# Side-chain swaps in a minibinder against acylphosphatase

The target is acylphosphatase from Lactobacillus.

Target sequence: METREIHVYGLVQGVGFRWCTQILAKKYFLKGWVKNESDGSVNILIQGKDYVLNKFIQELPAAQSPAARIDKIEQKQLTNVAPLTRFTVKY

Starting binder sequence: EPPPPDQIAKEVKKKKTTLTIVADLGLDGSYSLFGHEKDKNGNKMNFLGKAKSLKEAKRIMEEAQKLFLAGKKDLEEELKQN

This is the structural model for those sequences.
């Protein structure tokens, strides 16, 4: 069970990005959250098996509306993160 | 005083298609509205327009619902003010 923090940059706020991300996370039964950041980026935390997290990240751009534009994705592995029980939109 | 919601959504069904109308709050304080259509063939997300306030966003969502139920295919064009 692994935890990743994913920072997505580009035209990703106000384009339905969090909605589509939530749908994709639920498709793969991943736990975590998605949050808008004040700098215009979106921050995602996901927990699951490594190969499922890889599939989620690989599919993330195709899961979005045409209005979204992803310019950069940064990810890092986190340790010592408590297991989450659901996927939510954070504010 | 609670802040305005970052996202609101309204689900509408017609025959075998489900439309979810989503309003997303942007950095400029306005809402961008999208229609997420799901049917047996897949998912599609279309831009519907912008709203300057939550109240305006909810009004546009109601209008989009009416247009969808009336069978309109291009909701953005129907909602658009030139």
């Amino acid at each position: 069970m692994e935890t990743r923090e994913i920072h997505v940059y580009g035209l990703v706020q106000g384009v339905g990005f969090r909605w589509c991300t939530q749908i994709l996370a639920k498709k793969y039964f991943l736990k975590g959250w998605v949050k808008n950041e004040s700098d215009g980026s979106v921050n995602i935390l996901i927990q699951g098996k490594d190969y499922v997290l890889n599939k989620f990240i690989q599919e993330l751009p195709a899961a979005q509306s045409p209005a979204a534009r992803i310019d950069k994705i940064e990810q890092k592995q986190l340790t010592n993160v408590a297991p989450l029980t659901r996927f939510t939109v954070k504010y | 005083e609670p802040p305005p919601p970052d996202q609101i959504a309204k689900e509408v069904k017609k025959k075998k298609t489900t439309l979810t109308i989503v309003a997303d709050l942007g950095l400029d304080g306005s809402y961008s509205l999208f229609g997420h259509e799901k049917d047996k063939n897949g998912n599609k997300m279309n831009f519907l327009g912008k709203a300057k306030s939550l109240k305006e966003a909810k009004r546009i969502m109601e209008e989009a619902q009416k247009l969808f139920l009336a069978g309109k295919k291009d909701l953005e064009e129907e909602l658009k003010q030139n």

Every structure and outcome here reflects a computer model's view of the interface rather than a lab measurement.

1. If Asp74Asn goes into the binder, is the complex more or less stable? Prediction: about equally stable. The swap removes a negative charge from a loop, but the binder cannot be placed reliably on the target with either residue. The starting design remains the reference, the best so far, on which each new mutant is built.

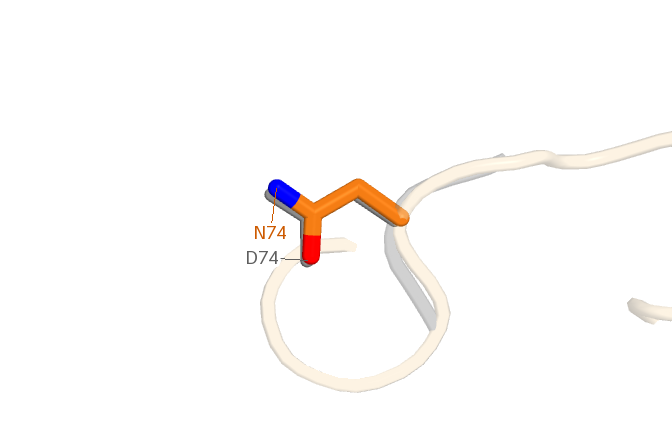
Asp74Asn, with the old binder laid onto the new pose, the old side chain gray and the new one orange; target residues, blue in close-ups, are too distant to appear. The close-ups each come from a single predicted structure, whose polar contacts are dashed; the text goes by what most predictions agree on, which may be fewer bonds.

2. What happens to binding when the binder carries Gln7Met? Prediction: binding probably improves. A definite pose emerges, with Met7, on the binder's first strand, resting against the target's Trp19 and Val89. A flexible, nonpolar side chain plausibly suits that greasy patch better than glutamine's amide. This mutant becomes the reference.

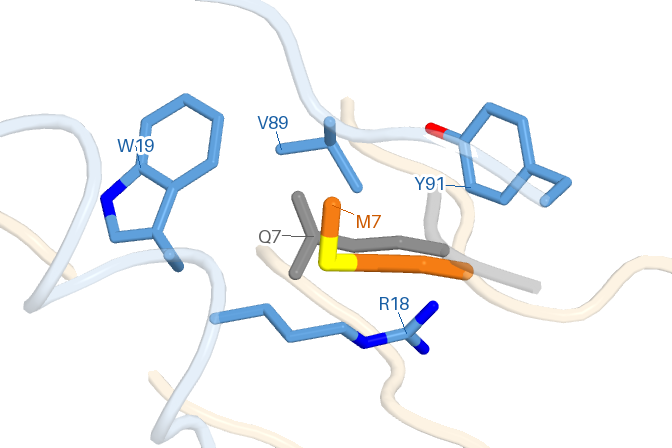
Gln7Met beside the target's Arg18, Trp19, Val89 and Tyr91.

3. Does His36Tyr make this a better binder? Prediction: no, it is much the same. Both rings reach from the third strand to the target's Trp19 and Ile23. Histidine's hydrogen bond to Trp19 disappears, as does binder Phe34's contact with target Ser65. The larger ring may offset those losses, but the reference keeps histidine.

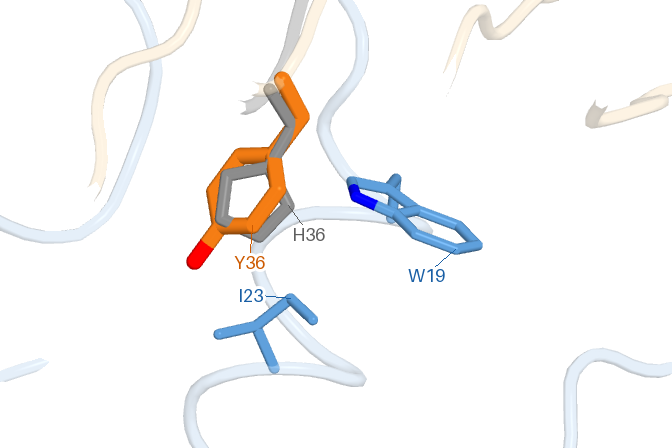
His36Tyr with the target's Trp19 and Ile23.

4. Does Met45Lys weaken or strengthen the binder's grip? Prediction: it weakens it. Met45, on the fourth strand, lies against the target's Trp19 and Cys20, whereas lysine leaves the pose uncertain. Putting a charge on this nonpolar surface is probably costly, and methionine stays.

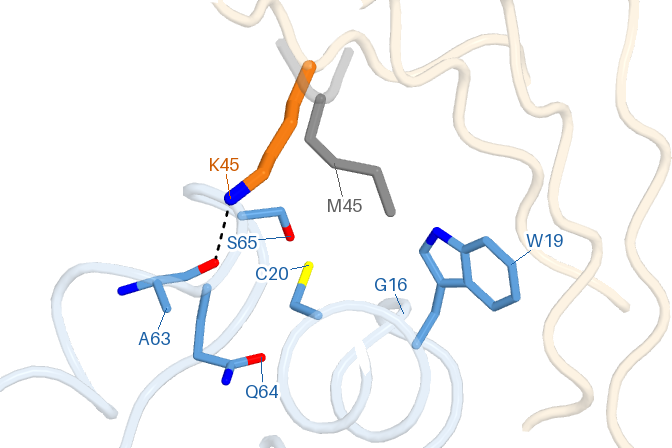
Met45Lys among target residues including Trp19, Cys20 and Ser65.

5. How would a binder carrying Asp24Ala fare against the reference? Prediction: likely far worse. From the second strand, Asp24 nestles against the target's Gly14 and Gly16, hydrogen-bonds to the backbone of Val15 and Gly16, and forms a salt bridge with Arg18. Alanine's methyl group can make none of those polar bonds, which may be why no reliable pose remains.

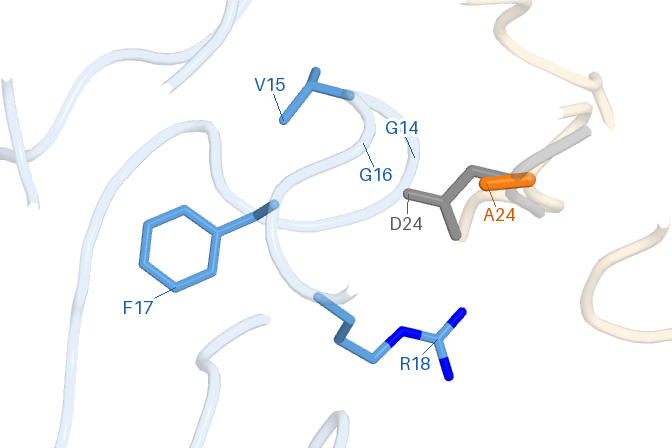
Asp24Ala beside the target stretch from Gly14 to Arg18.

6. With Asp6Lys in the binder, is the complex more or less stable? Prediction: about equally stable. This loop position keeps touching target Tyr91 but loses its salt bridge and backbone hydrogen bond to target Arg18. The pose shifts: binder Asp24 trades its bonds to the target backbone for one to Tyr91, binder Leu25's backbone bonds to Arg18, and binder Leu27 meets target Asn36. The new contacts may compensate, but the swap is not kept.

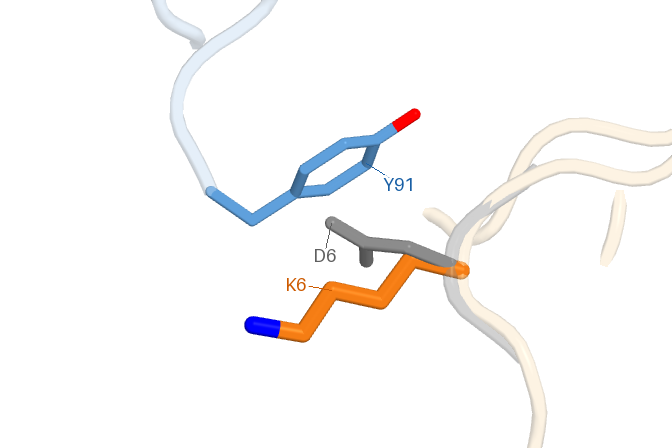
Asp6Lys near target Tyr91, with the old binder laid onto the new pose.

7. What does Ser30Thr/Glu76Ala do to binding? Prediction: binding probably stays level. Neither position, on the third strand and second helix respectively, keeps up a contact with the target before or after. Binder Met7 gains a backbone hydrogen bond to target Tyr91 without evident benefit, and the reference stands.

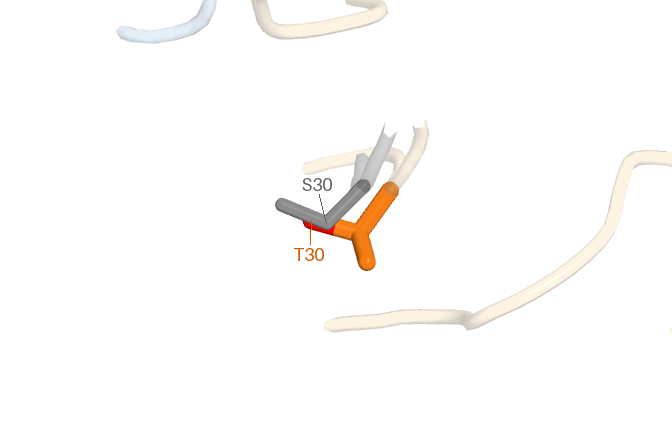
The Ser30Thr swap, with no target residue near enough to draw.

8. Is the binder better with Asp6Glu? Prediction: yes, it is. Glutamate keeps aspartate's salt bridge and backbone hydrogen bond to target Arg18, along with the contact to target Tyr91. Its extra methylene may ease the reach, though the unchanged contacts do not explain the gain. This mutant is the new reference.

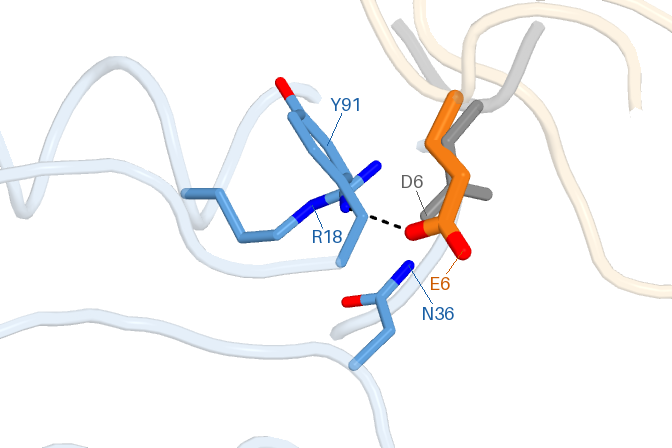
Asp6Glu with the target's Arg18, Asn36 and Tyr91.

9. Does Glu6Tyr/Asp24Asn loosen or tighten the hold on the target? Prediction: it loosens it greatly. Both acids that pair with target Arg18 become neutral, and the binder no longer has a clear placement. Lost charge pairing is a likely cause, but the two swaps cannot be judged separately here.

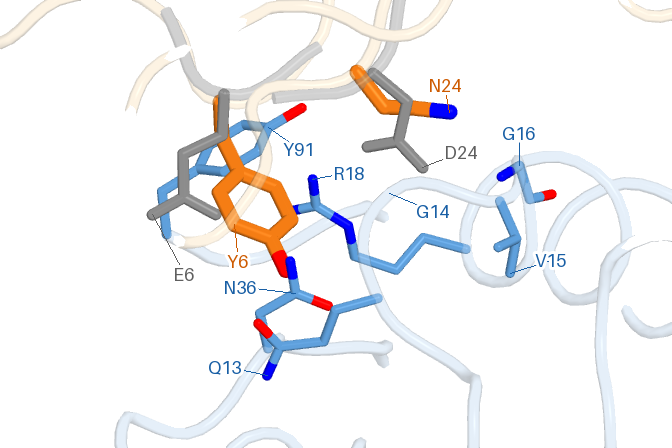
Glu6Tyr/Asp24Asn laid onto the earlier design's pose, near target residues including Gly16, Arg18 and Tyr91.

10. Were the binder to carry Asp24Ser, how would it compare with the reference? Prediction: likely far worse. Serine can hydrogen-bond, but it is shorter than aspartate and uncharged, and the pose again becomes uncertain. A hydroxyl seems unable to replace a carboxylate that engages both the target's backbone and its Arg18.

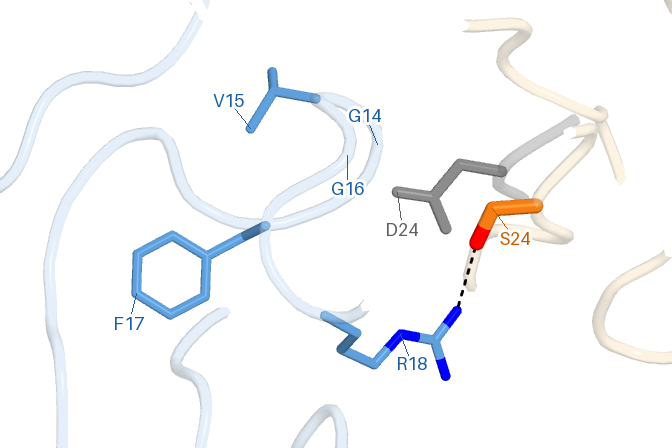
Asp24Ser alongside target residues Gly14 through Arg18.

11. If His36Phe goes in, does the complex gain or lose stability? Prediction: it becomes much more stable. Phenylalanine gives up the hydrogen bond to target Trp19, still lies against Trp19 and Ile23, and adds target Cys20. Since tyrosine brings no gain in the earlier mutant, the patch seems to prefer a ring without polar groups. Phe36 joins the reference.

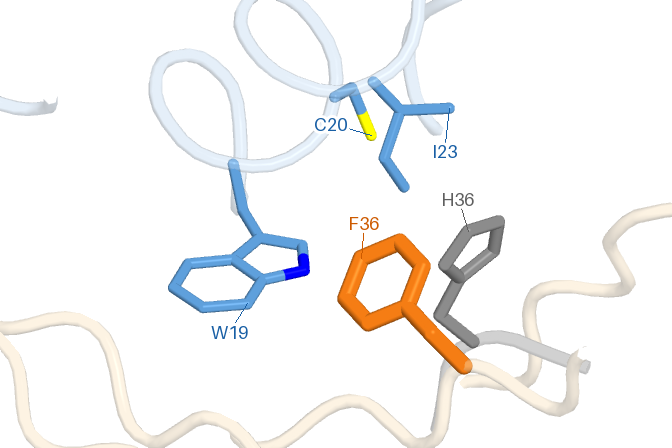
His36Phe with the target's Trp19, Cys20 and Ile23.

12. How does binding respond to Leu25Lys? Prediction: it probably stays level. This second-strand leucine only grazes the target's Gln13 and Gly14, and lysine similarly brushes Gly14 and Asn36, while binder Leu27 picks up target Gly40. A charge may be tolerated because it sits at the rim. The reference keeps leucine.

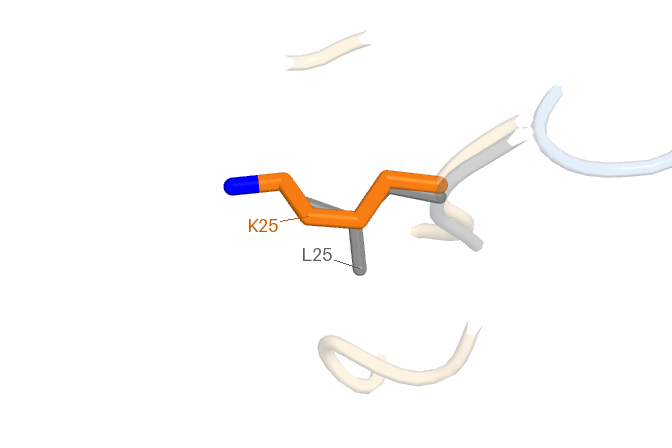
Leu25Lys, with no target residue close enough to show.

13. Does Leu25Gln improve the binder? Prediction: no, it makes it worse. Glutamine skims the target's Gly14, Arg18 and Asn36 in place of leucine's faint contacts, and binder Leu27 again reaches target Gly40. This is so like the lysine mutant that the contacts leave the decline unexplained.

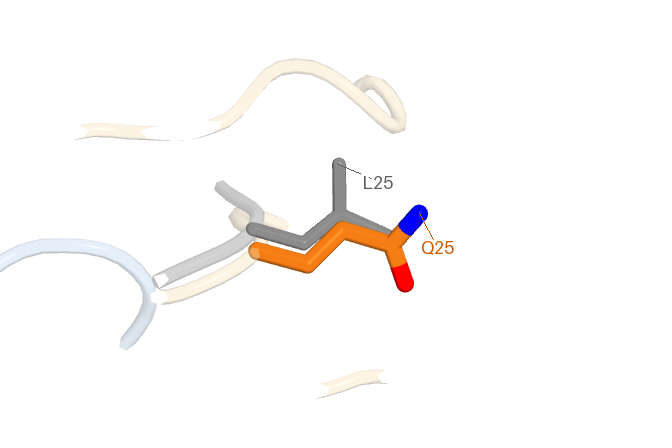
Leu25Gln, with no target residue within drawing distance.

14. Does Met7Ile/Phe36Leu strengthen or weaken the grip? Prediction: it weakens it sharply. Ile7 keeps the target's Trp19 and Val89 but exchanges Tyr91 for Arg18. Leu36 loses target Cys20 and hardly reaches Trp19 and Ile23, while binder Leu27 gains target Gln13. Poorer packing around Trp19 could be responsible, through either swap or both.

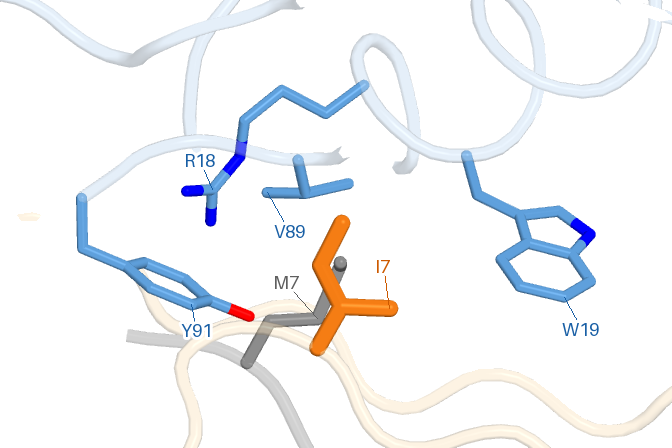
The Met7Ile swap of the pair, with the target's Arg18, Trp19, Val89 and Tyr91.

15. How would Gly26Thr fare relative to the reference? Prediction: likely far worse. Glycine, on the second strand, lightly brushes the target's Gln13 and Gly14. Threonine sits more firmly against Gly14, but binder Asp24 loses its packing with target Gly16, and binder Met45 loses target Cys20. The added bulk may nudge more valuable contacts out of place.

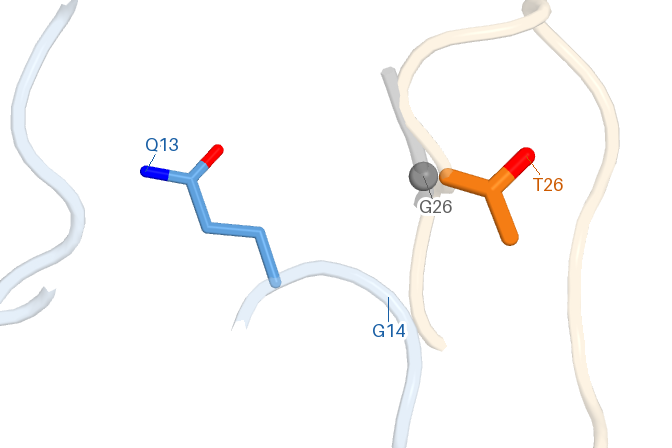
Gly26Thr beside the target's Gln13 and Gly14.

16. With Met7Ile alone, is the complex more or less stable? Prediction: much less stable. Isoleucine retains the target's Trp19 and Tyr91 and adds Arg18, but loses Val89. This swap is thus damaging even with binder Phe36 intact. Both side chains are nonpolar, so methionine's longer, unbranched shape is probably what matters.

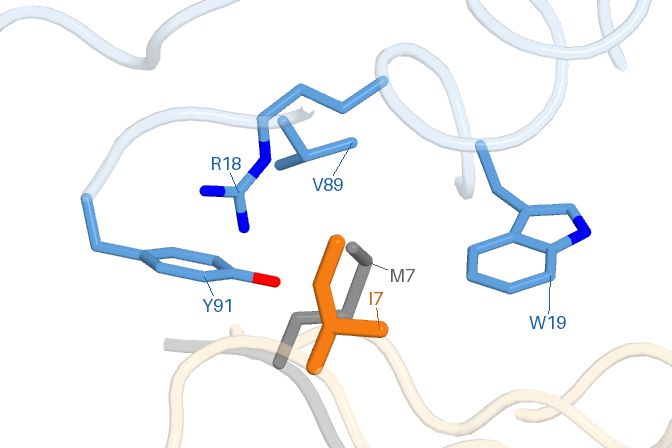
Met7Ile with the target's Arg18, Trp19, Val89 and Tyr91.

17. What happens to binding with Glu6Asn/Asp24Gln? Prediction: it probably deteriorates severely. Neutral amides replace both salt-bridge partners of target Arg18, and no dependable pose is found. Neither swap is isolated, but the result matches every other mutant lacking Asp24.

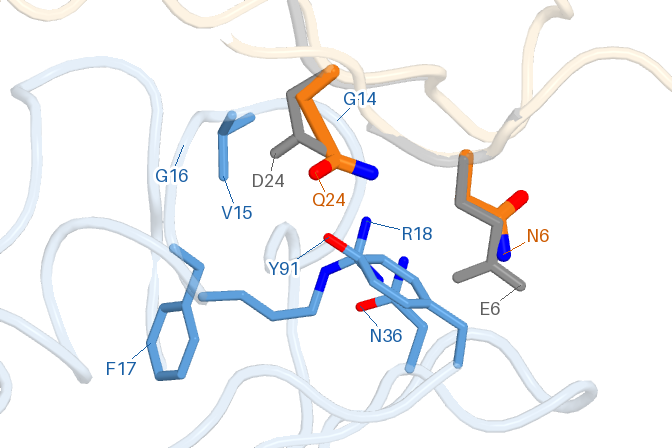
Glu6Asn/Asp24Gln laid onto the earlier design's pose, near target residues including Val15, Arg18 and Tyr91.

18. Does Gly29Asn/Ser32Leu make a better binder? Prediction: yes, it does. Both sit on the third strand, where position 29 has no lasting target contact either way. Position 32 trades a hydrogen bond to the backbone of target Gly14 for nonpolar contact with target Val15. That trade may help, but neither swap is tested alone. Both enter the reference.

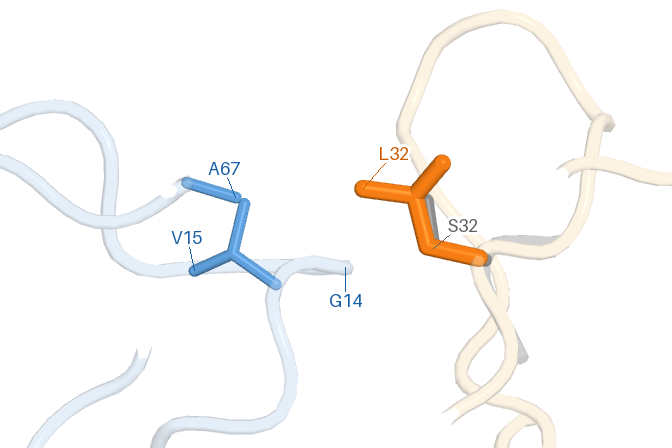
The Ser32Leu swap with the target's Gly14, Val15 and Ala67.

19. Does Phe34Tyr tighten or loosen the binder's hold? Prediction: it loosens it greatly. This third-strand ring keeps its contacts with the target's Val15, Gly16 and Ser65 and even adds a hydrogen bond to Val15's backbone, but binder Met45 loses target Cys20. Making room for the hydroxyl and stripping away its water may cost more than the bond returns. Phenylalanine stays.

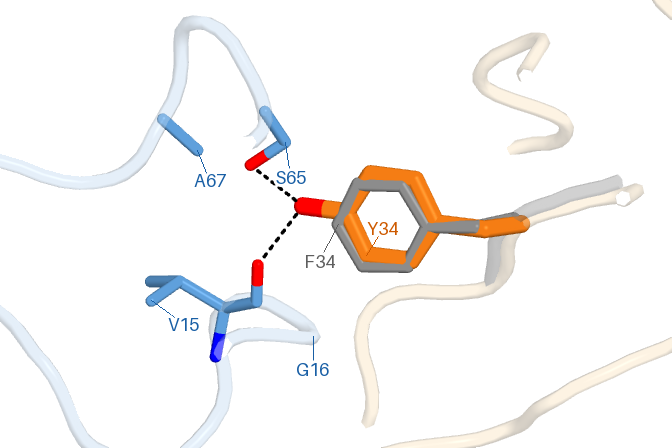
Phe34Tyr with the target's Val15, Gly16, Ser65 and Ala67.

The best design overall is mutant 18, which carries Asp6Glu/Gln7Met/Gly29Asn/Ser32Leu/His36Phe. Its interface is modelled with confidence, and it is predicted to bind far better than the starting design.

Final binder sequence: EPPPPEMIAKEVKKKKTTLTIVADLGLDNSYLLFGFEKDKNGNKMNFLGKAKSLKEAKRIMEEAQKLFLAGKKDLEEELKQN

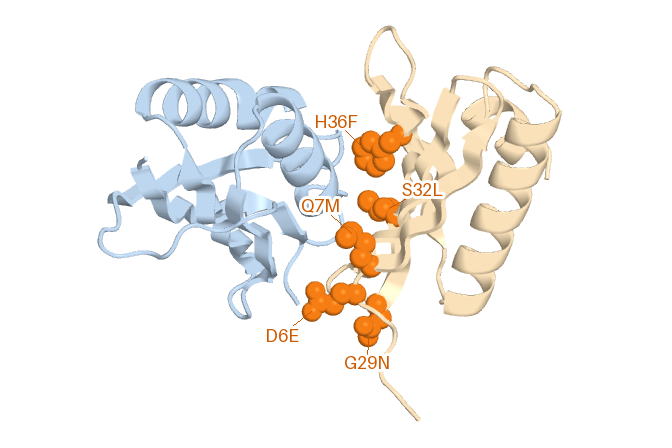
The whole final complex, with the target pale blue, the binder pale orange and the side chains that differ from the start as orange spheres.

The predictions favor a binder that surrounds the target's Trp19 with nonpolar side chains of the right shape. On the binder, that means unbranched methionine at 7, phenylalanine at 36, and the smaller Ala9, Thr20 and Val22 alongside. Binder Met45 extends this surface over target Cys20 and Ser65, while binder Leu32 and Phe34 cover target Val15.

They also favor two acids facing target Arg18. Binder Asp24, which additionally bonds to the backbone of target Val15 and Gly16, looks the harder to replace. Position 6 is more forgiving, with glutamate the best residue tried.

The predictions argue against removing the binder's Asp24, or introducing lysine at 45, isoleucine at 7, threonine's bulk at 26, a hydroxyl on the ring at 34 or glutamine at 25. On this target's nonpolar patches, a close fit appears to be worth more than an extra hydrogen bond.